Interviewer: This site on an LptE family protein from the FCB group is crowded with acidic side chains, with a few prolines and aromatics among them. How does a helical minibinder pair with all that charge and still fit closely?

The target sequence: MRTRGRMKRLVVCFMFLLGAFGCAHYSTTAGLVGGIRTVAIPTADNQTPEVDVAQRLTERAVDAFLADSRLRVVDEESADALLLLQVNQLEDEPFTYTAGEVTEQYRYRLFVEVTLQRTGGDVLLEMGQLTGFGTYDAALPDEDDQGREPAIDAAMDMVIEEIVDRITASW

The starting binder, of 75 residues: DEELERILRILQIIQAIMIIRNARRMLRQLREMMERRRERGQSTPEADERLRRRMRQVREFIRAKLRFIIRAILD

Predicted complex (target, then binder):
Amino acid sequence: MRTRGRMKRLVVCFMFLLGAFGCAHYSTTAGLVGGIRTVAIPTADNQTPEVDVAQRLTERAVDAFLADSRLRVVDEESADALLLLQVNQLEDEPFTYTAGEVTEQYRYRLFVEVTLQRTGGDVLLEMGQLTGFGTYDAALPDEDDQGREPAIDAAMDMVIEEIVDRITASW
Amino acid sequence: DEELERILRILQIIQAIMIIRNARRMLRQLREMMERRRERGQSTPEADERLRRRMRQVREFIRAKLRFIIRAILD
């Protein structure tokens, strides 16, 4: 009557091993909810009148994920997840003033809705609307050369850094 | 489903209205920027033309969204 005791021990060991695999799997693959390893970044949806903002944001996001390298950037058909970006709003507002209440700097603000979604499936992470900003001098005569372009880049990088941080938070 | 399609169309119209509000704010900001530069004697032909070009782009964007709303309502 020894086999009954051995069978109970084998079942307990098997259940324990299954539990250990489950825990270890989640721990070792926890780069993100759902254990994704690849991401696609479709061109951002642009809800603003600035034509180039969506493409520019998308390219900078791709570059940031490539540099981070914890997720592999692949095409949409092959990806475990999609990073969905929507540019909702842009602002250029007075930010700092001289003593005479004359605008010294403007602030560029970028508002981006961000969702990470499993390809063909459920939402993995809804980040809501992220905001980035950069500043540029009011006195410069040429906006292409004045630091509005670097201010846009700074605003985009703020948003992208937050996206990368949230996606890789459990890495 | 017809009910879902109608709801989505209404939401698209509401979204378009909010987009137009944001674009009108941008247009106001550009006008104020041009006026402030003029008041400070900082206007140049090149900078003013860039600001006018951006304002034209915003106005055309608003017109396109208004046409979308009108078509969505008449449909």

Designer: We can compare mutations in the binder, each trial building on the best design so far. Every structure and outcome here is computed, and none is measured.

Interviewer: The first trial is Arg36Leu/Arg54Glu. Arg36 rests on target Pro94 and hydrogen-bonds to Tyr106. Arg54 forms salt bridges with target Glu50 and Asp92, though it lies against Arg148. True or false: the variant would outperform the start.

Designer: False, it is predicted to do far worse, with no reliable placement on the target. Glu54 would face the carboxylates that arginine paired with, a plausible repulsion, but Leu36 also gives up a hydrogen bond.

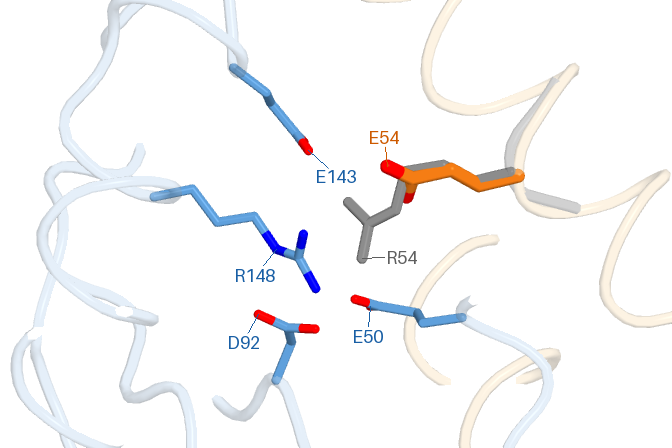
Arg54Glu laid onto the earlier pose near Glu50, Asp92 and Arg148, with the old side chain gray, the new one orange and target residues blue. Throughout, dashed lines are the polar contacts of just the one model drawn; some don't hold up in repeat predictions, and the text doesn't count them.

Interviewer: In Asn22Ser/Arg37Tyr, Asn22 lies against target Gln89 and Arg37 hydrogen-bonds to the backbone of target Ala138. Characterise the effect.

Designer: Strongly unfavourable, as modelled. Ser22 hardly reaches target Gln89, while Tyr37 settles against Ala138 and Ala139. The binder shifts, and its Gln29 loses a hydrogen bond to target Glu93. The ring's packing probably cannot replace the lost contacts.

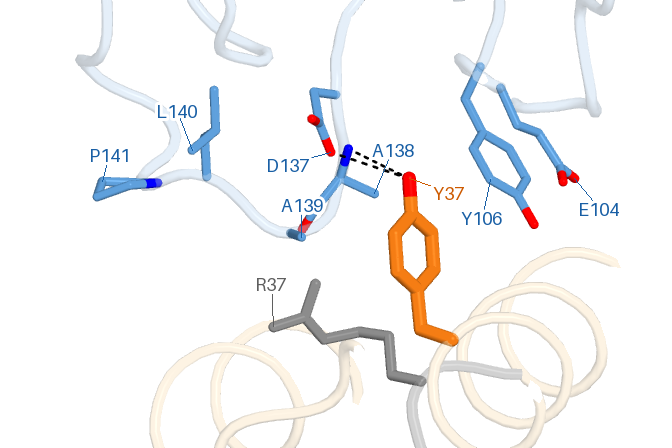
Arg37Tyr beside target Tyr106, Ala138 and Ala139.

Interviewer: Met26, on the first helix, touches target Pro49 and Leu90. Val58, on the second, also touches Pro49. If I introduce Met26Gln/Val58Ser, does binding go down?

Designer: No, predicted binding goes up, and both mutations carry forward. Gln26 stays against target Leu90 and hydrogen-bonds to Glu50 and Asp92. Ser58 still meets target Pro49, now joined by the binder's Ala23. Binder Gln29 trades its bond to target Glu93 for packing against Asp92. An amide can donate hydrogen bonds to carboxylates where methionine cannot, which may explain the gain, though Ser58 could contribute.

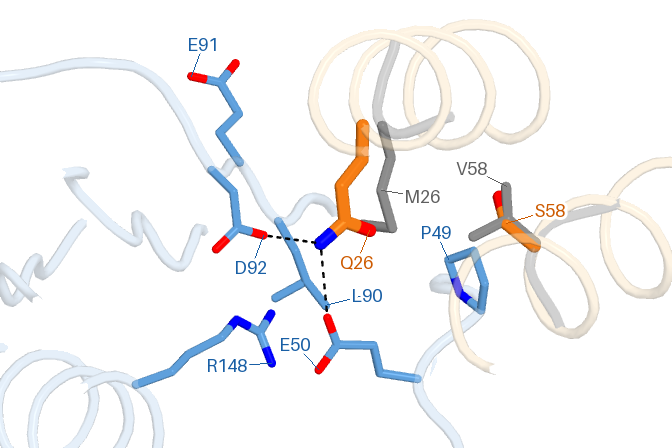
Met26Gln/Val58Ser near target Pro49, Glu50, Leu90 and Asp92, with the old binder laid onto the new pose.

Interviewer: Glu5 has no lasting target contact. Asn22 now hydrogen-bonds to the backbone of target Asn88, besides touching Gln89. Can Glu5Trp/Asn22Tyr out-bind the best design so far?

Designer: No, it falls far short in the prediction, and no dependable complex emerges. Tyrosine may be too bulky to reproduce asparagine's close backbone bond, although an effect of Trp5 is not excluded.

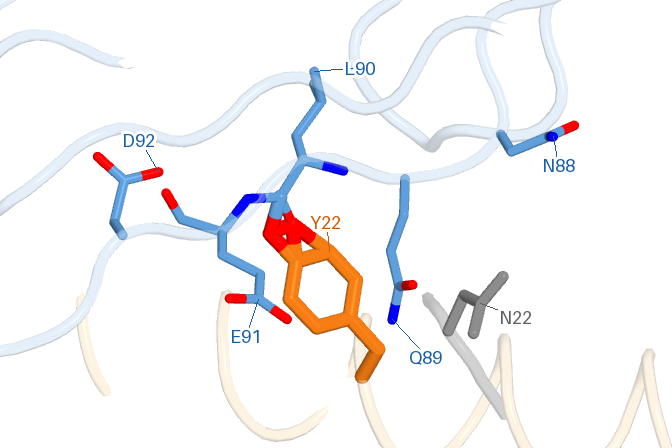
Asn22Tyr near target Asn88 and Gln89.

Interviewer: Leu11 touches target Leu17, and Gln26 bonds to target Glu50 and Asp92. Is this binder improved by Leu11Arg/Gln26Met?

Designer: It appears not; predicted binding worsens. Arg11 finds no steady partner, and Met26 lies against target Pro49 and Glu50 without the hydrogen bonds. The pose moves, and binder Arg50 gains a salt bridge to target Asp142. This supports a role for Gln26, but Leu11's contact is lost too.

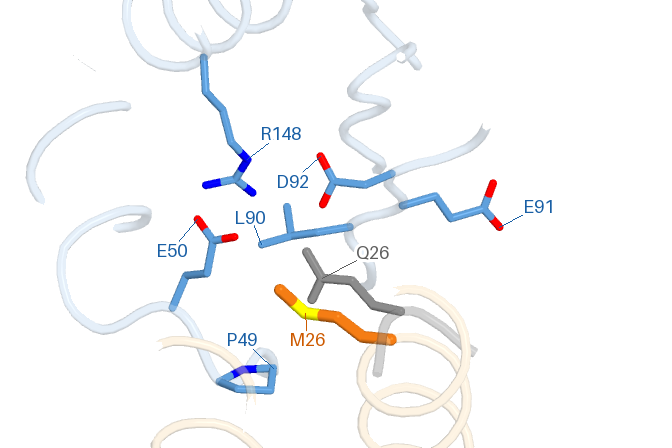
Gln26Met among target Pro49, Glu50 and Asp92.

Interviewer: Gln57 grazes target Pro49, and Ser58 sits against it. Estimate whether Gln57Arg/Ser58Ile improves, impairs or maintains binding.

Designer: It likely impairs it, by a lot. Arg57 holds no target contact, while Ile58 still meets Pro49. Binder Gln26 loses target Leu90 and Asp92, and binder Arg54 loses its bridge to Glu50. The larger isoleucine may prop the helices away from those partners.

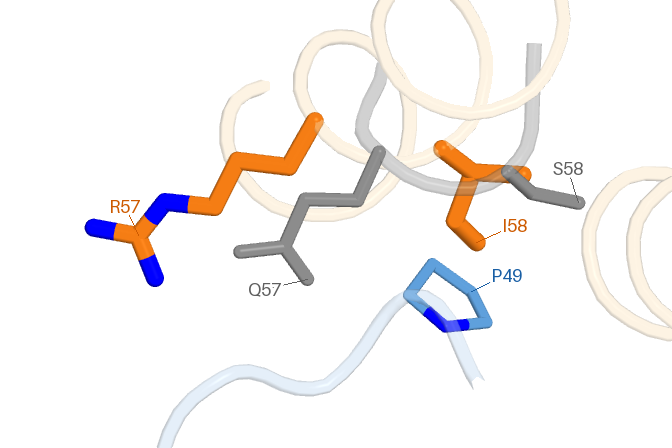
Gln57Arg/Ser58Ile beside target Pro49.

Interviewer: Asn22Met/Gln26Glu replaces the amides that bond to the target's Asn88 backbone and to its Glu50 and Asp92. True or false: it would outperform the best design so far.

Designer: False, it is expected to do much worse, and its position on the target is uncertain. Glutamate has nearly glutamine's shape but would put negative charge between carboxylates. Methionine, meanwhile, cannot make asparagine's bond. Either could be responsible.

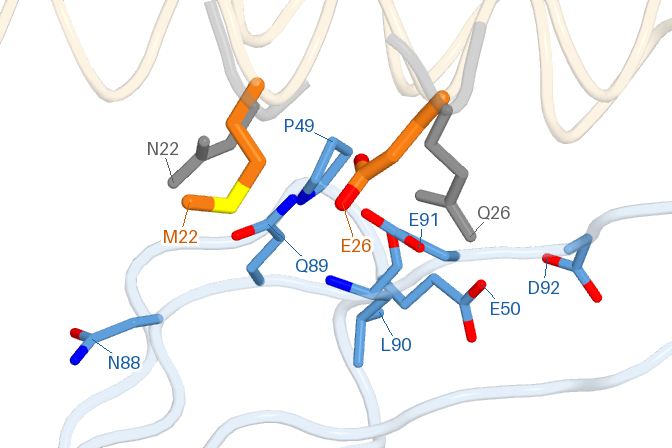
Asn22Met/Gln26Glu laid onto the earlier pose near target Glu50, Asn88 and Asp92.

Interviewer: Gln26 sits between those same target acids, and Arg50 here pairs with target Asp145. Characterise the effect of Gln26Arg/Arg50Lys.

Designer: Very unfavourable, by prediction. Arg26 does form salt bridges with target Glu50 and Asp92, but comes close to the positive Arg148. Lys50 pairs with target Glu143. The binder shifts, losing contacts from Asn22 to target Asn88, Arg25 to Glu91 and Gln29 to Asp92. The new bridges seem to come at the expense of the fit along the strand.

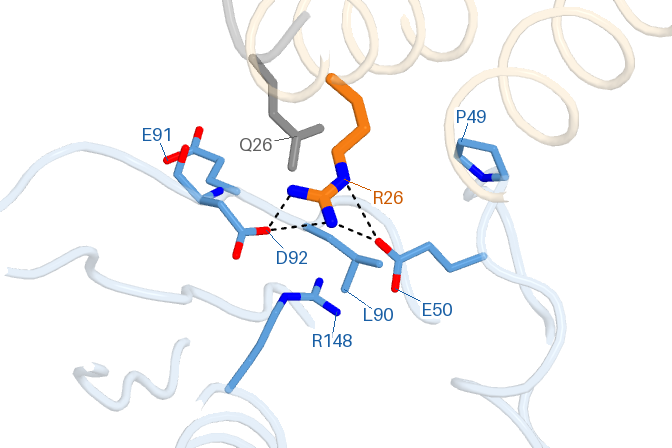
Gln26Arg among target Glu50, Asp92 and Arg148.

Interviewer: Gln15 touches target Phe16, and Ile19 touches target Gln47. If I introduce Gln15Lys/Ile19Ala, does binding go down?

Designer: No, it rises in the prediction, and this becomes the best design so far. Lys15 forms a salt bridge with target Asp45, hydrogen-bonds to Gln86 and lies along Gln47, which Ala19 only brushes. Lysine's long, charged side chain suits that polar patch, and alanine may leave it room. Their contributions cannot be separated.

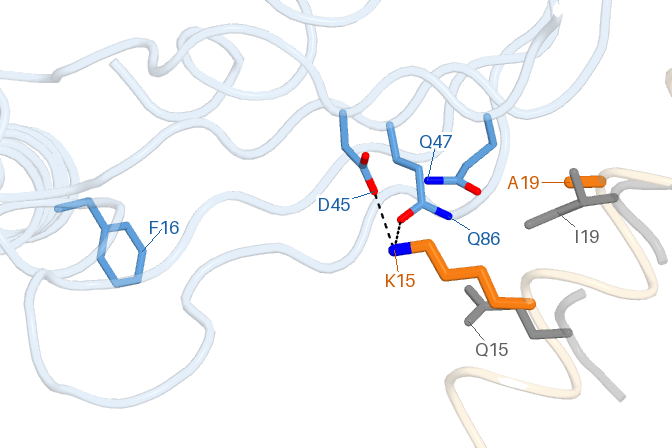
Gln15Lys/Ile19Ala with target Phe16, Asp45, Gln47 and Gln86.

Interviewer: Lys15Trp/Gln29Arg replaces that lysine, along with a glutamine that lies against target Glu91 and Asp92 and bonds to the Asp92 backbone. Can it out-bind the best design so far?

Designer: No, it is predicted to fall well short. Trp15 merely skims target Gln86. Arg29 keeps the backbone bond, touches target Glu93 and bridges to Glu91, but binder Arg25 loses that partner. Binder Gln26 gains a bond to the target's Asp92 backbone while losing Glu50 and Leu90. The arginines may compete for one acid, and tryptophan cannot replace lysine's charge.

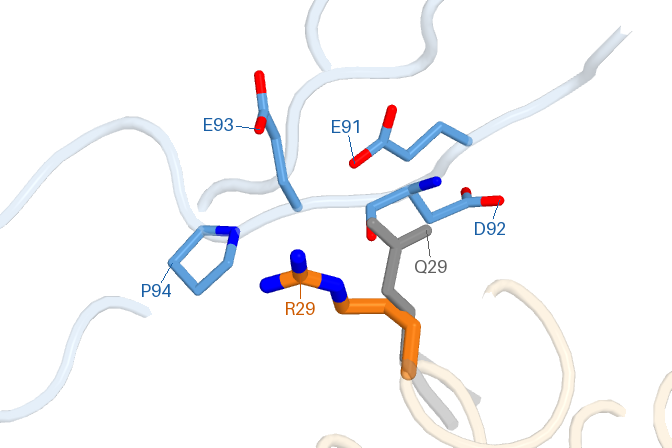
Gln29Arg beside target Glu91, Asp92 and Glu93.

Interviewer: Gln26 reaches target Glu50, Asp92 and Leu90, while Ala47 is only just in contact with target Pro141. Is the binder improved by Gln26Ser/Ala47His?

Designer: It appears not; computed binding weakens. Ser26 bonds to the backbone of target Leu90, and His47 to that of Ala138, while binder Gln29 loses its packing against Asp92. Serine is probably too short to span the acids.

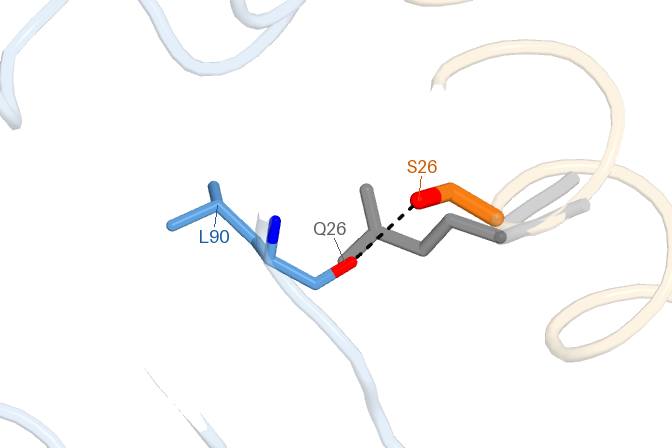
Gln26Ser beside target Leu90, with the old binder laid onto the new pose.

Interviewer: Arg25 pairs with target Glu91, and Arg37 now only brushes the target loop from Ala138 to Pro141. Estimate whether Arg25Glu/Arg37Lys improves, impairs or maintains binding.

Designer: It likely impairs it severely. Glu25 has no stable contact and Lys37 stays loosely near the loop, although binder Met33 gains contact with target Asp92. Reversing the charge opposite Glu91 is the likelier cause.

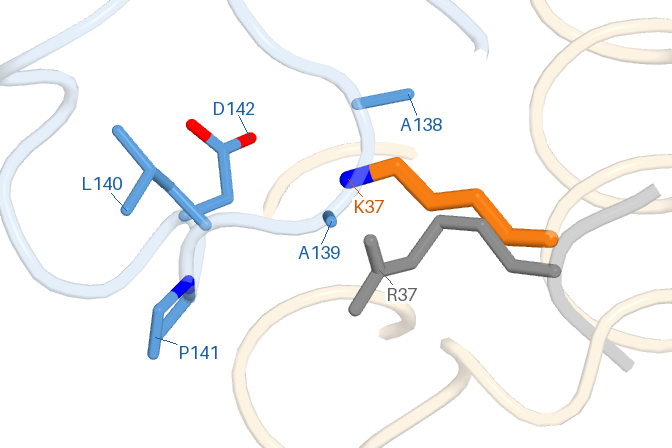
Arg37Lys near target Ala138, Leu140 and Asp142.

Interviewer: Ala19 lightly touches target Gln47, and Arg37 that same loop. True or false: Ala19Ser/Arg37His would outperform the best design so far.

Designer: False, it is predicted to be far weaker. Ser19 fits against target Gln47, His37 hydrogen-bonds to Tyr106, and binder Gln42 picks up target Val102 and the Thr103 backbone. Yet binder Gln26 loses its bond to target Asp92, and Gln29 its packing there. Those losses may matter more, but the contacts do not fully explain so large a drop.

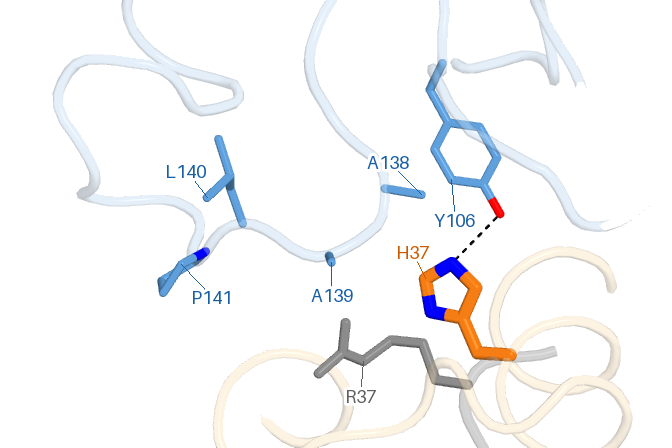
Arg37His near target Tyr106 and the loop from Ala138 to Pro141.

Interviewer: Phe61 covers target Gln47, Thr48 and Pro49, and Lys65 hydrogen-bonds to Gln47. Characterise the effect of Phe61Ile/Lys65Glu.

Designer: Heavily unfavourable in the prediction, with no trustworthy binding position. Isoleucine lacks the broad ring that covers this loop, and glutamate brings negative charge toward an acidic surface. Both could hurt.

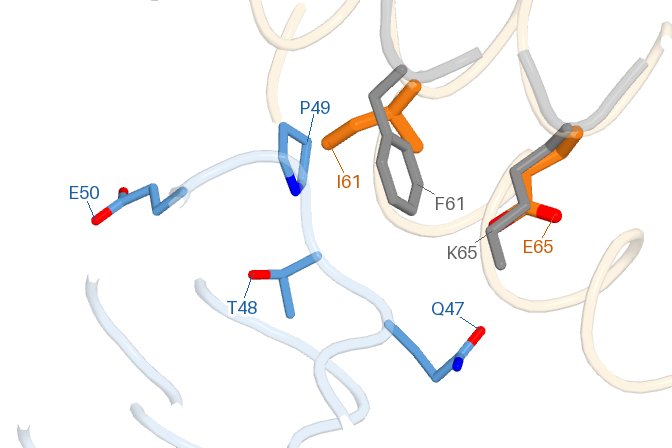
Phe61Ile/Lys65Glu laid onto the earlier pose near target Gln47, Thr48, Pro49 and Glu50.

Interviewer: Ala19 grazes target Gln47, on the loop that Phe61 covers. If I introduce Ala19Leu/Phe61Ile, does binding go down?

Designer: Yes, predicted binding drops sharply, and again the complex is poorly defined. Ile61 is common to both variants, which suggests the ring matters, though it is never changed alone. Leu19 might also crowd Lys15.

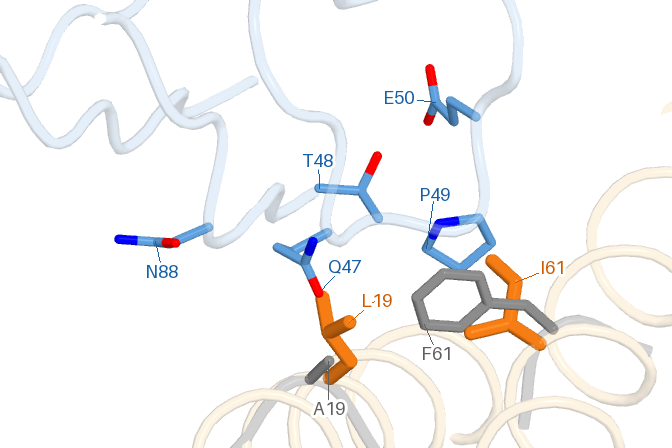
Ala19Leu/Phe61Ile laid onto the earlier pose near target Gln47, Thr48, Pro49 and Asn88.

Interviewer: Which design is best overall?

Designer: The one carrying Gln15Lys/Ile19Ala/Met26Gln/Val58Ser. It is predicted to bind far better than the start, with a confidently modelled interface.

Its sequence: DEELERILRILQIIKAIMAIRNARRQLRQLREMMERRRERGQSTPEADERLRRRMRQSREFIRAKLRFIIRAILD

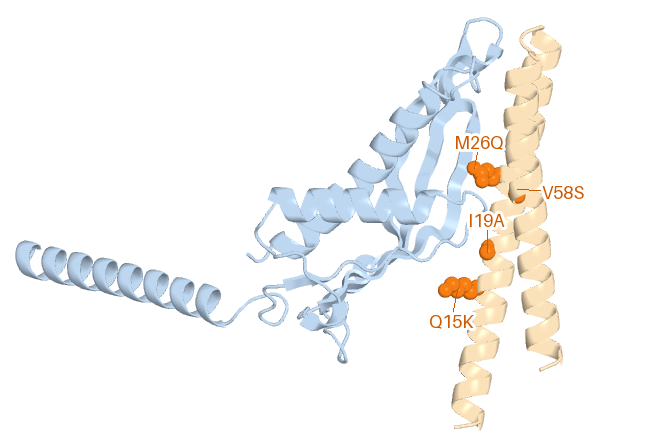
The final complex, with the target pale blue, the binder pale orange and the side chains that differ from the start as orange spheres.

Interviewer: So what does this target want from a binder?

Designer: The predictions favour positive charges in particular places: Lys15 at target Asp45, Arg25 at Glu91, and Arg54 at Glu50 and Asp92. They favour neutral amides along the target's strand, with binder Asn22 and Gln29 bonding to its backbone and Gln26 reaching both Glu50 and Asp92. Over the target's Gln47 to Pro49 loop, they favour the Phe61 ring, small residues at binder positions 19, 23 and 58, and Lys65 bonding to Gln47. Further along, binder Met33 and Arg36 hold target Tyr106, Arg40 meets Val102 and Thr103, and Arg50 meets Pro141 and Asp142.

Because the mutations come in pairs, these preferences are inferences. They argue against acids facing the target's acids, bulk at binder positions 22 and 58, and any new contact that displaces the existing ones around target Glu91 and Asp92.